Engineer: The target is the CRISPR-associated endoribonuclease Cas2 from Campylobacter: MNLIICYDVCKTKRRNKLAALLESYGLRANYSVFELDVSERIYAELKQCIARIIEPKTDKVLFYRICKTCMAKSESLGEGEIFRSPGTYV

The starting nanobody, numbered sequentially along its chain, is: EVQLVESGGGLVQPGGSLRLSCAASGFFSDGVFLSWVRQAPGKGLEWIGRISGGGGTKYNPSLKSLVTISRDNSKNTLYLQMNSLRAEDTATYYCARYEVFDDEFDYWGQGTTVTVSS

This is the structural model for those sequences.
Amino acid sequence: MNLIICYDVCKTKRRNKLAALLESYGLRANYSVFELDVSERIYAELKQCIARIIEPKTDKVLFYRICKTCMAKSESLGEGEIFRSPGTYV
Amino acid sequence: EVQLVESGGGLVQPGGSLRLSCAASGFFSDGVFLSWVRQAPGKGLEWIGRISGGGGTKYNPSLKSLVTISRDNSKNTLYLQMNSLRAEDTATYYCARYEVFDDEFDYWGQGTTVTVSS
């Protein structure tokens, strides 16, 4: 399934850990936005990990499911790419 | 079971290039980074860099211009390309799995030795 995860986490330590975790599951689209393509099982595990990182009184994490048809119709302006394929060479 | 097996080490002349491989098996790539770490004779471990399952890389700033990390997910293989090798690059090179949530290296390969000498 395709997911967009957006977060607002002010504390640098928690924010950096959350960012590293999300990088291990998907691709950064913007400073606080990640694009994932994961199974339902992996999504459930990821949510548990995120819940253990964040402070629920101050932090926000939003999970948007994107259907493949809607994703194919999505657009970008500027330097960004929608659901950019991972490169094997950098 | 998780297995990491390095290969491609050997003797190379100064100024030469070498590509190391790490065959990885027994795990899903989510939640981990695959990493290269080296140890020169008589020295401590030096982190080279890492790659995510999605291909995002991060490098030790002092080595960034000399190395490139890549992966082939169809073969479950991690690569380290090294260029312009010098005698100080002589070391045992390890492939290691970094578990991101626990912030630890949990599996290591046996290492492959690179010797840079005339």

Analyst: Every structure and binding outcome here is computed rather than measured.

Engineer: Is the F101M variant predicted to bind less well than the starting design?

Analyst: No, far better, and it becomes the parent. In CDR3, Met101 keeps the backbone hydrogen bond to target Lys17 and the packing against Cys49, Arg52 and Ile53, but rests against Leu21 where phenylalanine leaned on Lys17. The pose shifts, and binder Val100 gains a backbone hydrogen bond to Lys17. A flexible hydrophobic chain probably fits this helical surface better than a rigid ring.

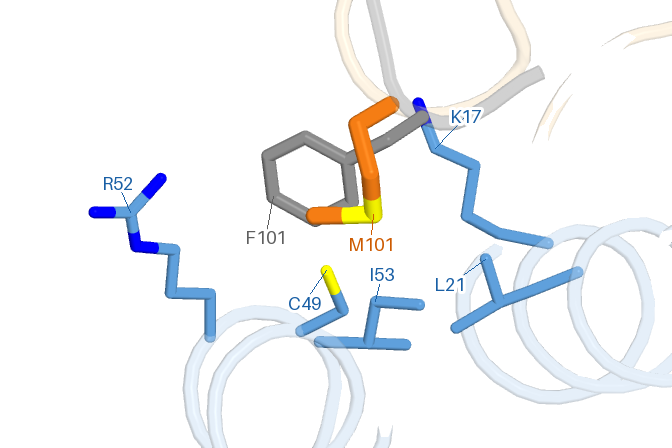
F101M, with the old side chain gray, the new one orange, and target Lys17, Leu21, Cys49, Arg52 and Ile53 blue. These views use one predicted model apiece and draw its polar contacts as dashes; a bond that most other predictions lack is treated as absent in the text.

Engineer: In which direction does G31P with M101I push predicted binding?

Analyst: Sharply downward. In the parent, the backbone of CDR1's Gly31 hydrogen-bonds to target Ser24, while Met101 sits against Leu21 and its neighbors. The variant cannot be placed reliably. Proline restricts the backbone and isoleucine branches close to it, but neither can be blamed alone.

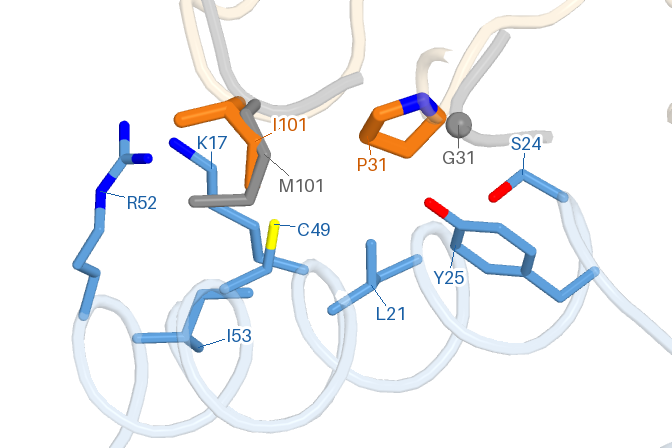
G31P and M101I, with target Lys17, Leu21, Ser24, Tyr25 and Ile53.

Engineer: Would G31A hurt how this binder sticks to the target?

Analyst: Yes, it's predicted to hurt. Ala31 loses glycine's hydrogen bonding to target Ser24 and only grazes Leu21, Ser24 and Tyr25. Binder Val100 also loses its bond to Lys17. The added methyl may disturb the backbone's approach while offering little in return.

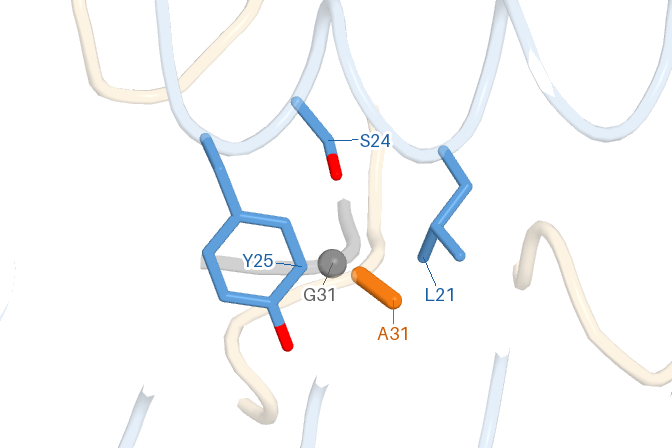
G31A beside target Leu21, Ser24 and Tyr25.

Engineer: Does the variant with F33Q and V100D bind less well than the parent?

Analyst: Yes, far less well in the prediction, with no dependable pose. The parent's Phe33, in CDR1, covers target Ala20, Glu23 and Ser24, and its Val100 meets Ala20 and Leu21. Polar replacements plausibly spoil that helix packing, especially since burying a charge is costly, though their effects aren't separated.

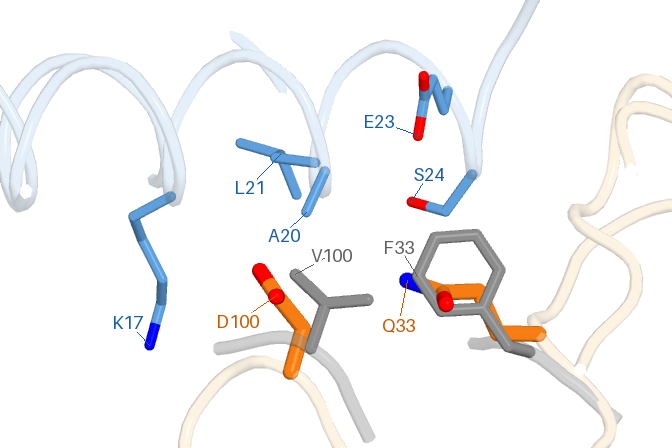
F33Q and V100D laid onto the parent's pose, with target Lys17, Ala20, Leu21, Glu23 and Ser24.

Engineer: Which way does F33L with S52R move binding?

Analyst: Steeply down, by prediction. The ring over target Ala20, Glu23 and Ser24 goes, and CDR2's small Ser52, which skims Glu23 and Ser24, becomes long and charged. Lost packing or crowding could be responsible, but the complex is too uncertain to tell.

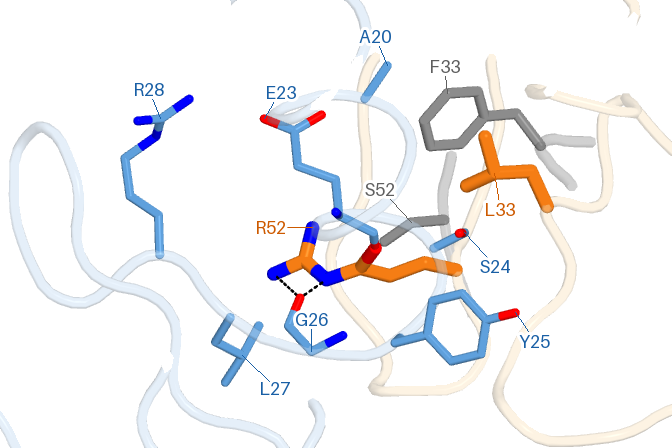
F33L and S52R near target Ala20, Glu23, Ser24 and Leu27.

Engineer: Would G54L weaken the binder's hold?

Analyst: No, it's predicted to help, and this variant is the new parent. Gly54 in CDR2 only brushes target Leu27, Gly87 and Thr88, whereas leucine packs against Gly26, Leu27 and Pro86. Covering this nonpolar patch apparently outweighs losing binder Val100's hydrogen bond to Lys17.

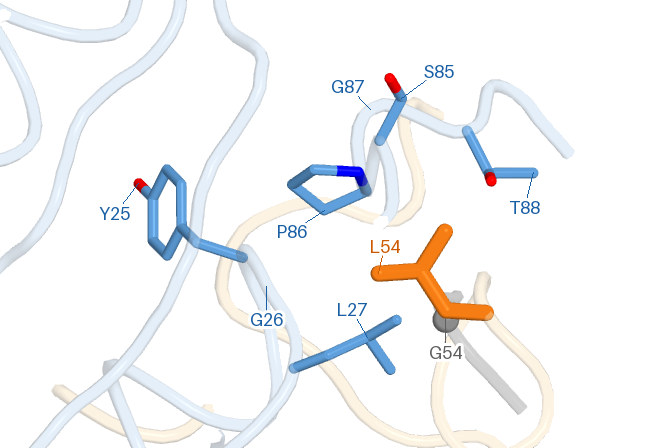
G54L among target Gly26, Leu27, Pro86, Gly87 and Thr88.

Engineer: Is the variant with F33R and L54W expected to bind less well?

Analyst: Yes, far less well, and no trustworthy pose emerges. It puts a charge where Phe33 covers the target helix, and a bulky ring where Leu54 meets target Gly26, Leu27 and Pro86. Either could disrupt the fit.

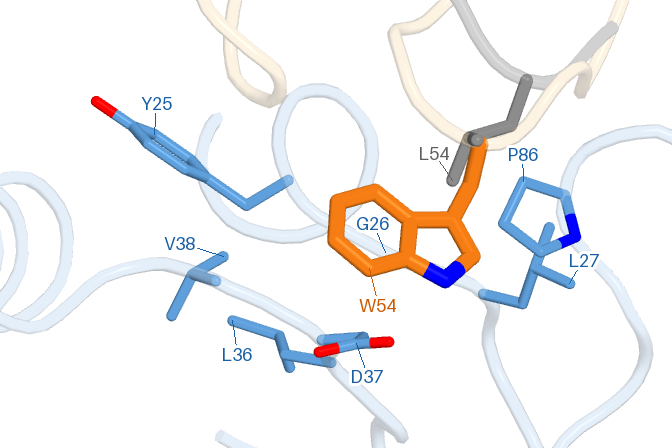
L54W with target Gly26, Leu27, Asp37 and Pro86.

Engineer: In which direction does G31L push binding?

Analyst: Far downward, according to the prediction. Gly31's backbone bonds to target Ser24 in the parent, while the leucine variant has no reliable placement. A branched, nonpolar side chain may be hard to accommodate so near the helix.

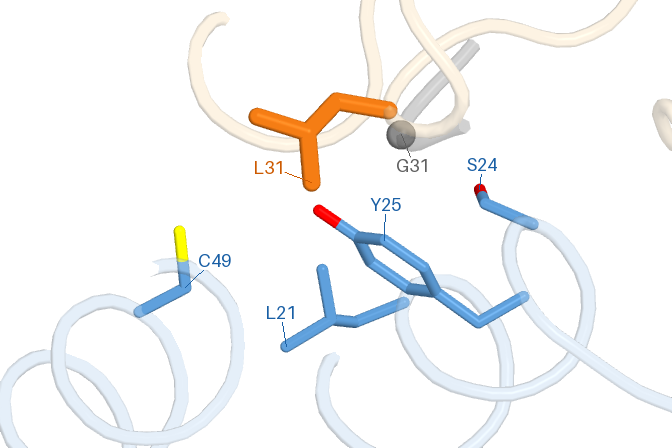
G31L near target Leu21, Ser24, Tyr25 and Cys49.

Engineer: Would D30G hurt binding?

Analyst: No, it's expected to help, and it is carried forward. Asp30 in CDR1 lies against target Tyr25; glycine makes only glancing contact with Ser24 and Tyr25, while binder Leu54 gains packing on Tyr89. Removing the charge or freeing the loop may help, but the local contacts don't explain the gain.

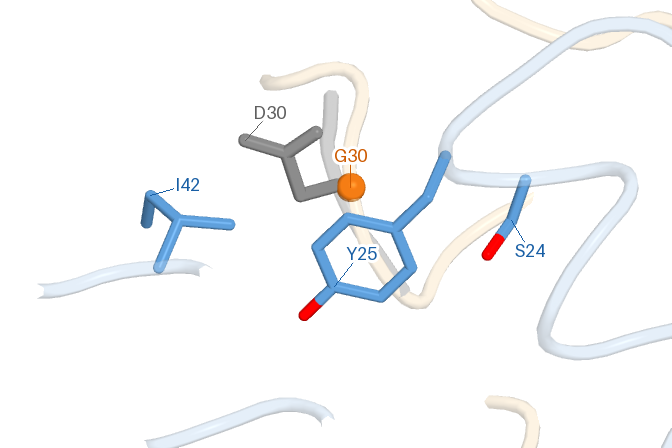
D30G beside target Ser24, Tyr25 and Ile42.

Engineer: Does the variant with F33Y and R50K bind less well than the parent?

Analyst: Yes, predicted binding drops. Tyr33 keeps the ring's packing and adds hydrogen bonds to the backbone of target Ala20 and Ser24. In CDR2, however, Lys50 fails to hold arginine's salt bridge to target Glu23, although binder Lys58 picks one up. The shorter reach of lysine may be the cost, but tyrosine could contribute too.

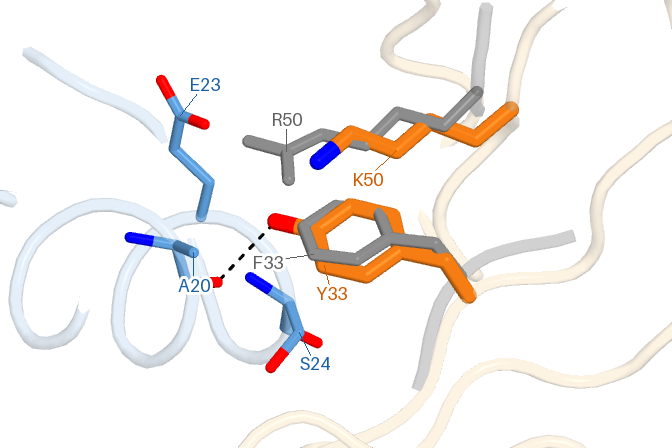
F33Y and R50K facing target Ala20, Glu23 and Ser24.

Engineer: Where does S29R with G53Y take predicted binding?

Analyst: Upward, and both replacements join the parent. In CDR1, Ser29 grazes target Ser24 and Tyr89, and Arg29 only Ser24. In CDR2, Tyr53 brushes Val90 where glycine brushed Thr88. The larger change is in the binder's framework: Ser70 hydrogen-bonds to and packs against target Tyr89, which leaves binder Leu54, and Arg71 pairs backbones with target Val90. Together, the replacements may indirectly help the target's tail settle there.

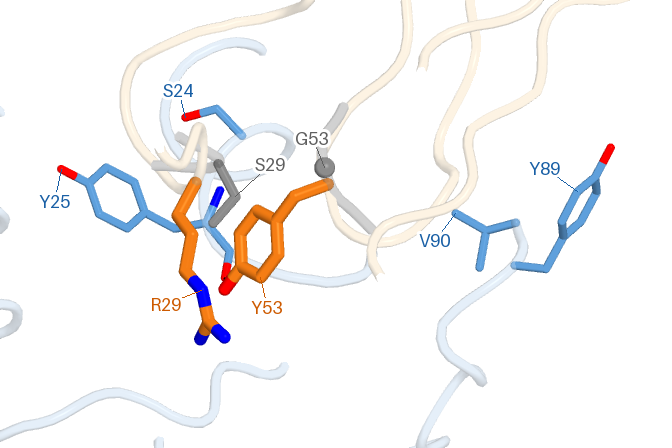
S29R and G53Y with target Ser24, Tyr25, Tyr89 and Val90.

Engineer: Would G31P with M101I hurt this parent?

Analyst: Yes, it's predicted to hurt. Pro31 trades the hydrogen bond to target Ser24 for packing on Tyr25. Ile101 keeps its contacts with Lys17, Cys49 and Ile53 but loses Leu21 and Arg52. The pose shifts: binder Arg29 and Gly30 engage the target's tail, while Leu54 loses target Leu27 and Ser70 loses Tyr89. The new contacts apparently fail to repay those losses.

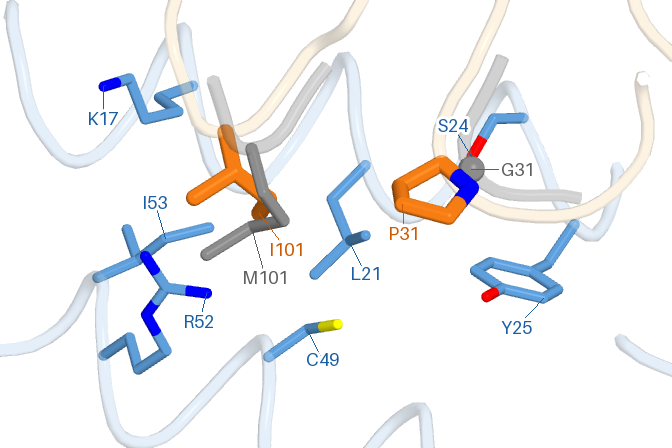
G31P and M101I among target Leu21, Ser24, Tyr25, Cys49, Arg52 and Ile53.

Engineer: Is the R50I variant computed to bind less well?

Analyst: Yes, less well. Short, uncharged isoleucine loses the salt bridge to target Glu23 and finds no steady partner. Binder Ser70 and Arg71 also release the tail, although Gly30 and Tyr53 reach target Tyr89 and Leu54 reaches Phe83. This lone replacement suggests that arginine's charge pairing matters.

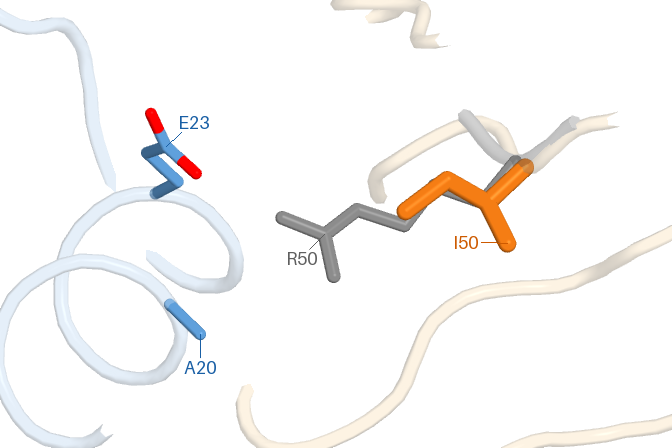
R50I opposite target Ala20 and Glu23.

Engineer: In which direction does L54R push binding?

Analyst: Downward, as modelled. Arg54 retains leucine's packing on target Gly26 and Leu27, adds Pro86, and hydrogen-bonds to the backbone of Asp37. But binder Ser70 and Arg71 lose their hold on Tyr89 and Val90, so a local gain seems to carry a greater cost elsewhere.

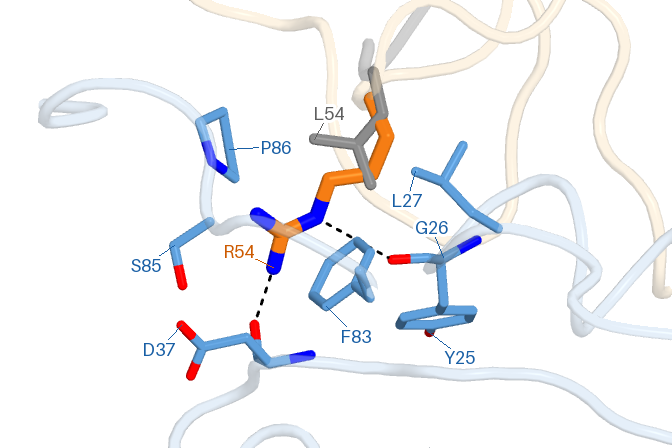
L54R with target Gly26, Leu27, Asp37 and Pro86.

Engineer: Would S52N hurt how the binder sticks?

Analyst: Yes, that is the prediction. Where serine hardly meets the target, Asn52 hydrogen-bonds to the backbone of Glu23 and presses against Ser24. Again binder Ser70 and Arg71 lose the tail, which may outweigh the closer contact with the helix.

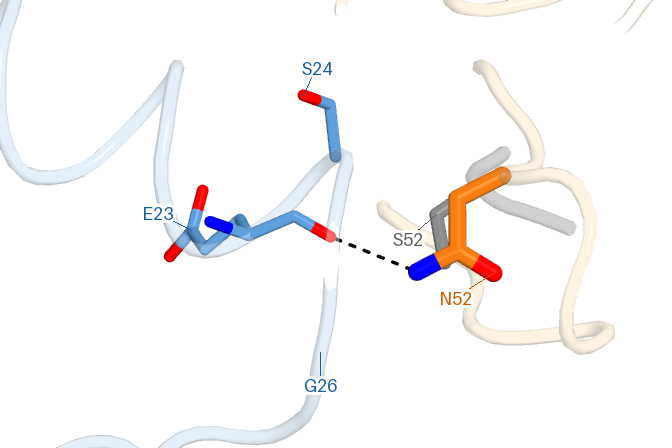
S52N beside target Glu23, Ser24 and Gly26.

Engineer: Does the G31Q variant bind less well than the parent?

Analyst: No, it's predicted to bind about as well, and the parent stays. Gln31 preserves the backbone bond to target Ser24 and adds a hydrogen bond and packing with Tyr25. Size alone therefore cannot explain this position; keeping the Ser24 bond may matter more.

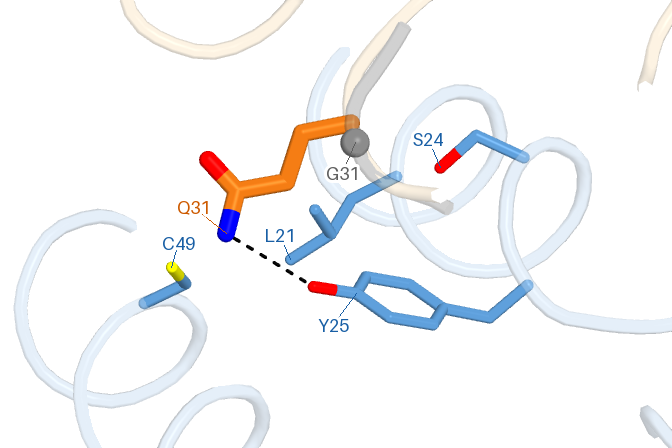
G31Q near target Leu21, Ser24, Tyr25 and Cys49.

Engineer: Which way does F33N with R50F send predicted binding?

Analyst: Far downward. Asn33 hydrogen-bonds to and lies against target Ser24, but gives up the ring's packing on Ala20 and Glu23. Phe50 touches Glu23 without being able to pair with its charge. The pose shifts, and binder Arg71 and Asp72 lose their tail contacts. Both replacements plausibly contribute.

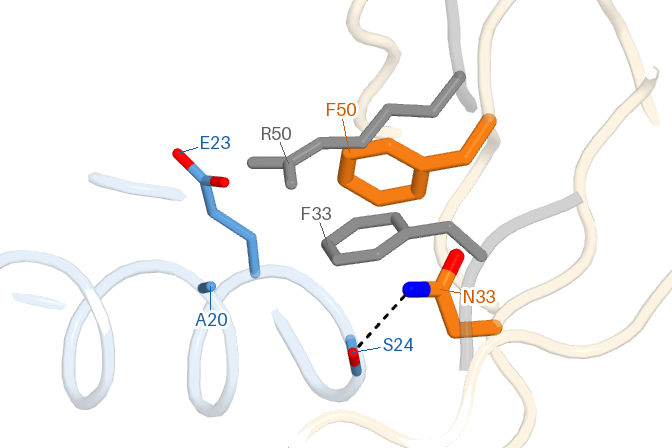
F33N and R50F facing target Ala20, Glu23 and Ser24.

Engineer: Which design comes out best overall?

Analyst: The one carrying S29R, D30G, G53Y, G54L and F101M. It is predicted to bind far better than the start, with a confidently modelled interface: EVQLVESGGGLVQPGGSLRLSCAASGFFRGGVFLSWVRQAPGKGLEWIGRISYLGGTKYNPSLKSLVTISRDNSKNTLYLQMNSLRAEDTATYYCARYEVMDDEFDYWGQGTTVTVSS

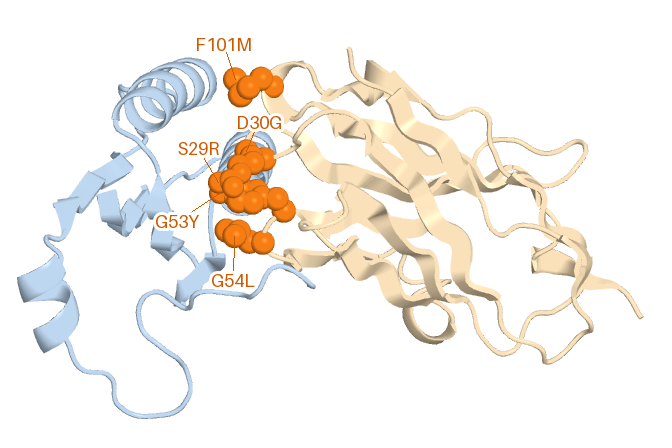
The final complex, with the target pale blue, the binder pale orange, and side chains that differ from the start as orange spheres.

Engineer: What does this target want from a binder?

Analyst: The predictions favor hydrophobic cover for its helices: flexible Met101 against target Leu21, Cys49, Arg52 and Ile53, Val100 against Ala20 and Leu21, and the Phe33 ring over Ala20, Glu23 and Ser24. They favor positive charge at target Glu23, supplied by Arg50 and Lys58, and leucine at binder position 54 against Gly26 and Leu27.

In CDR1, glycine is preferred to aspartate at 30, and glycine or glutamine at 31 keeps the backbone bond to target Ser24. Arg29 and Tyr53 are favored as a pair. With them, the target's tail, Thr88 to Val90, lies along framework residues Ser70 to Asn73 and Tyr79.

The predictions argue against alanine or leucine at 31, proline there combined with isoleucine at 101, and giving up Arg50. Every variant replacing Phe33 or Val100 also fares worse, though always with another replacement present. Added hydrogen bonds, as from Asn52 or Arg54, are disfavored when the framework's hold on the tail loosens with them.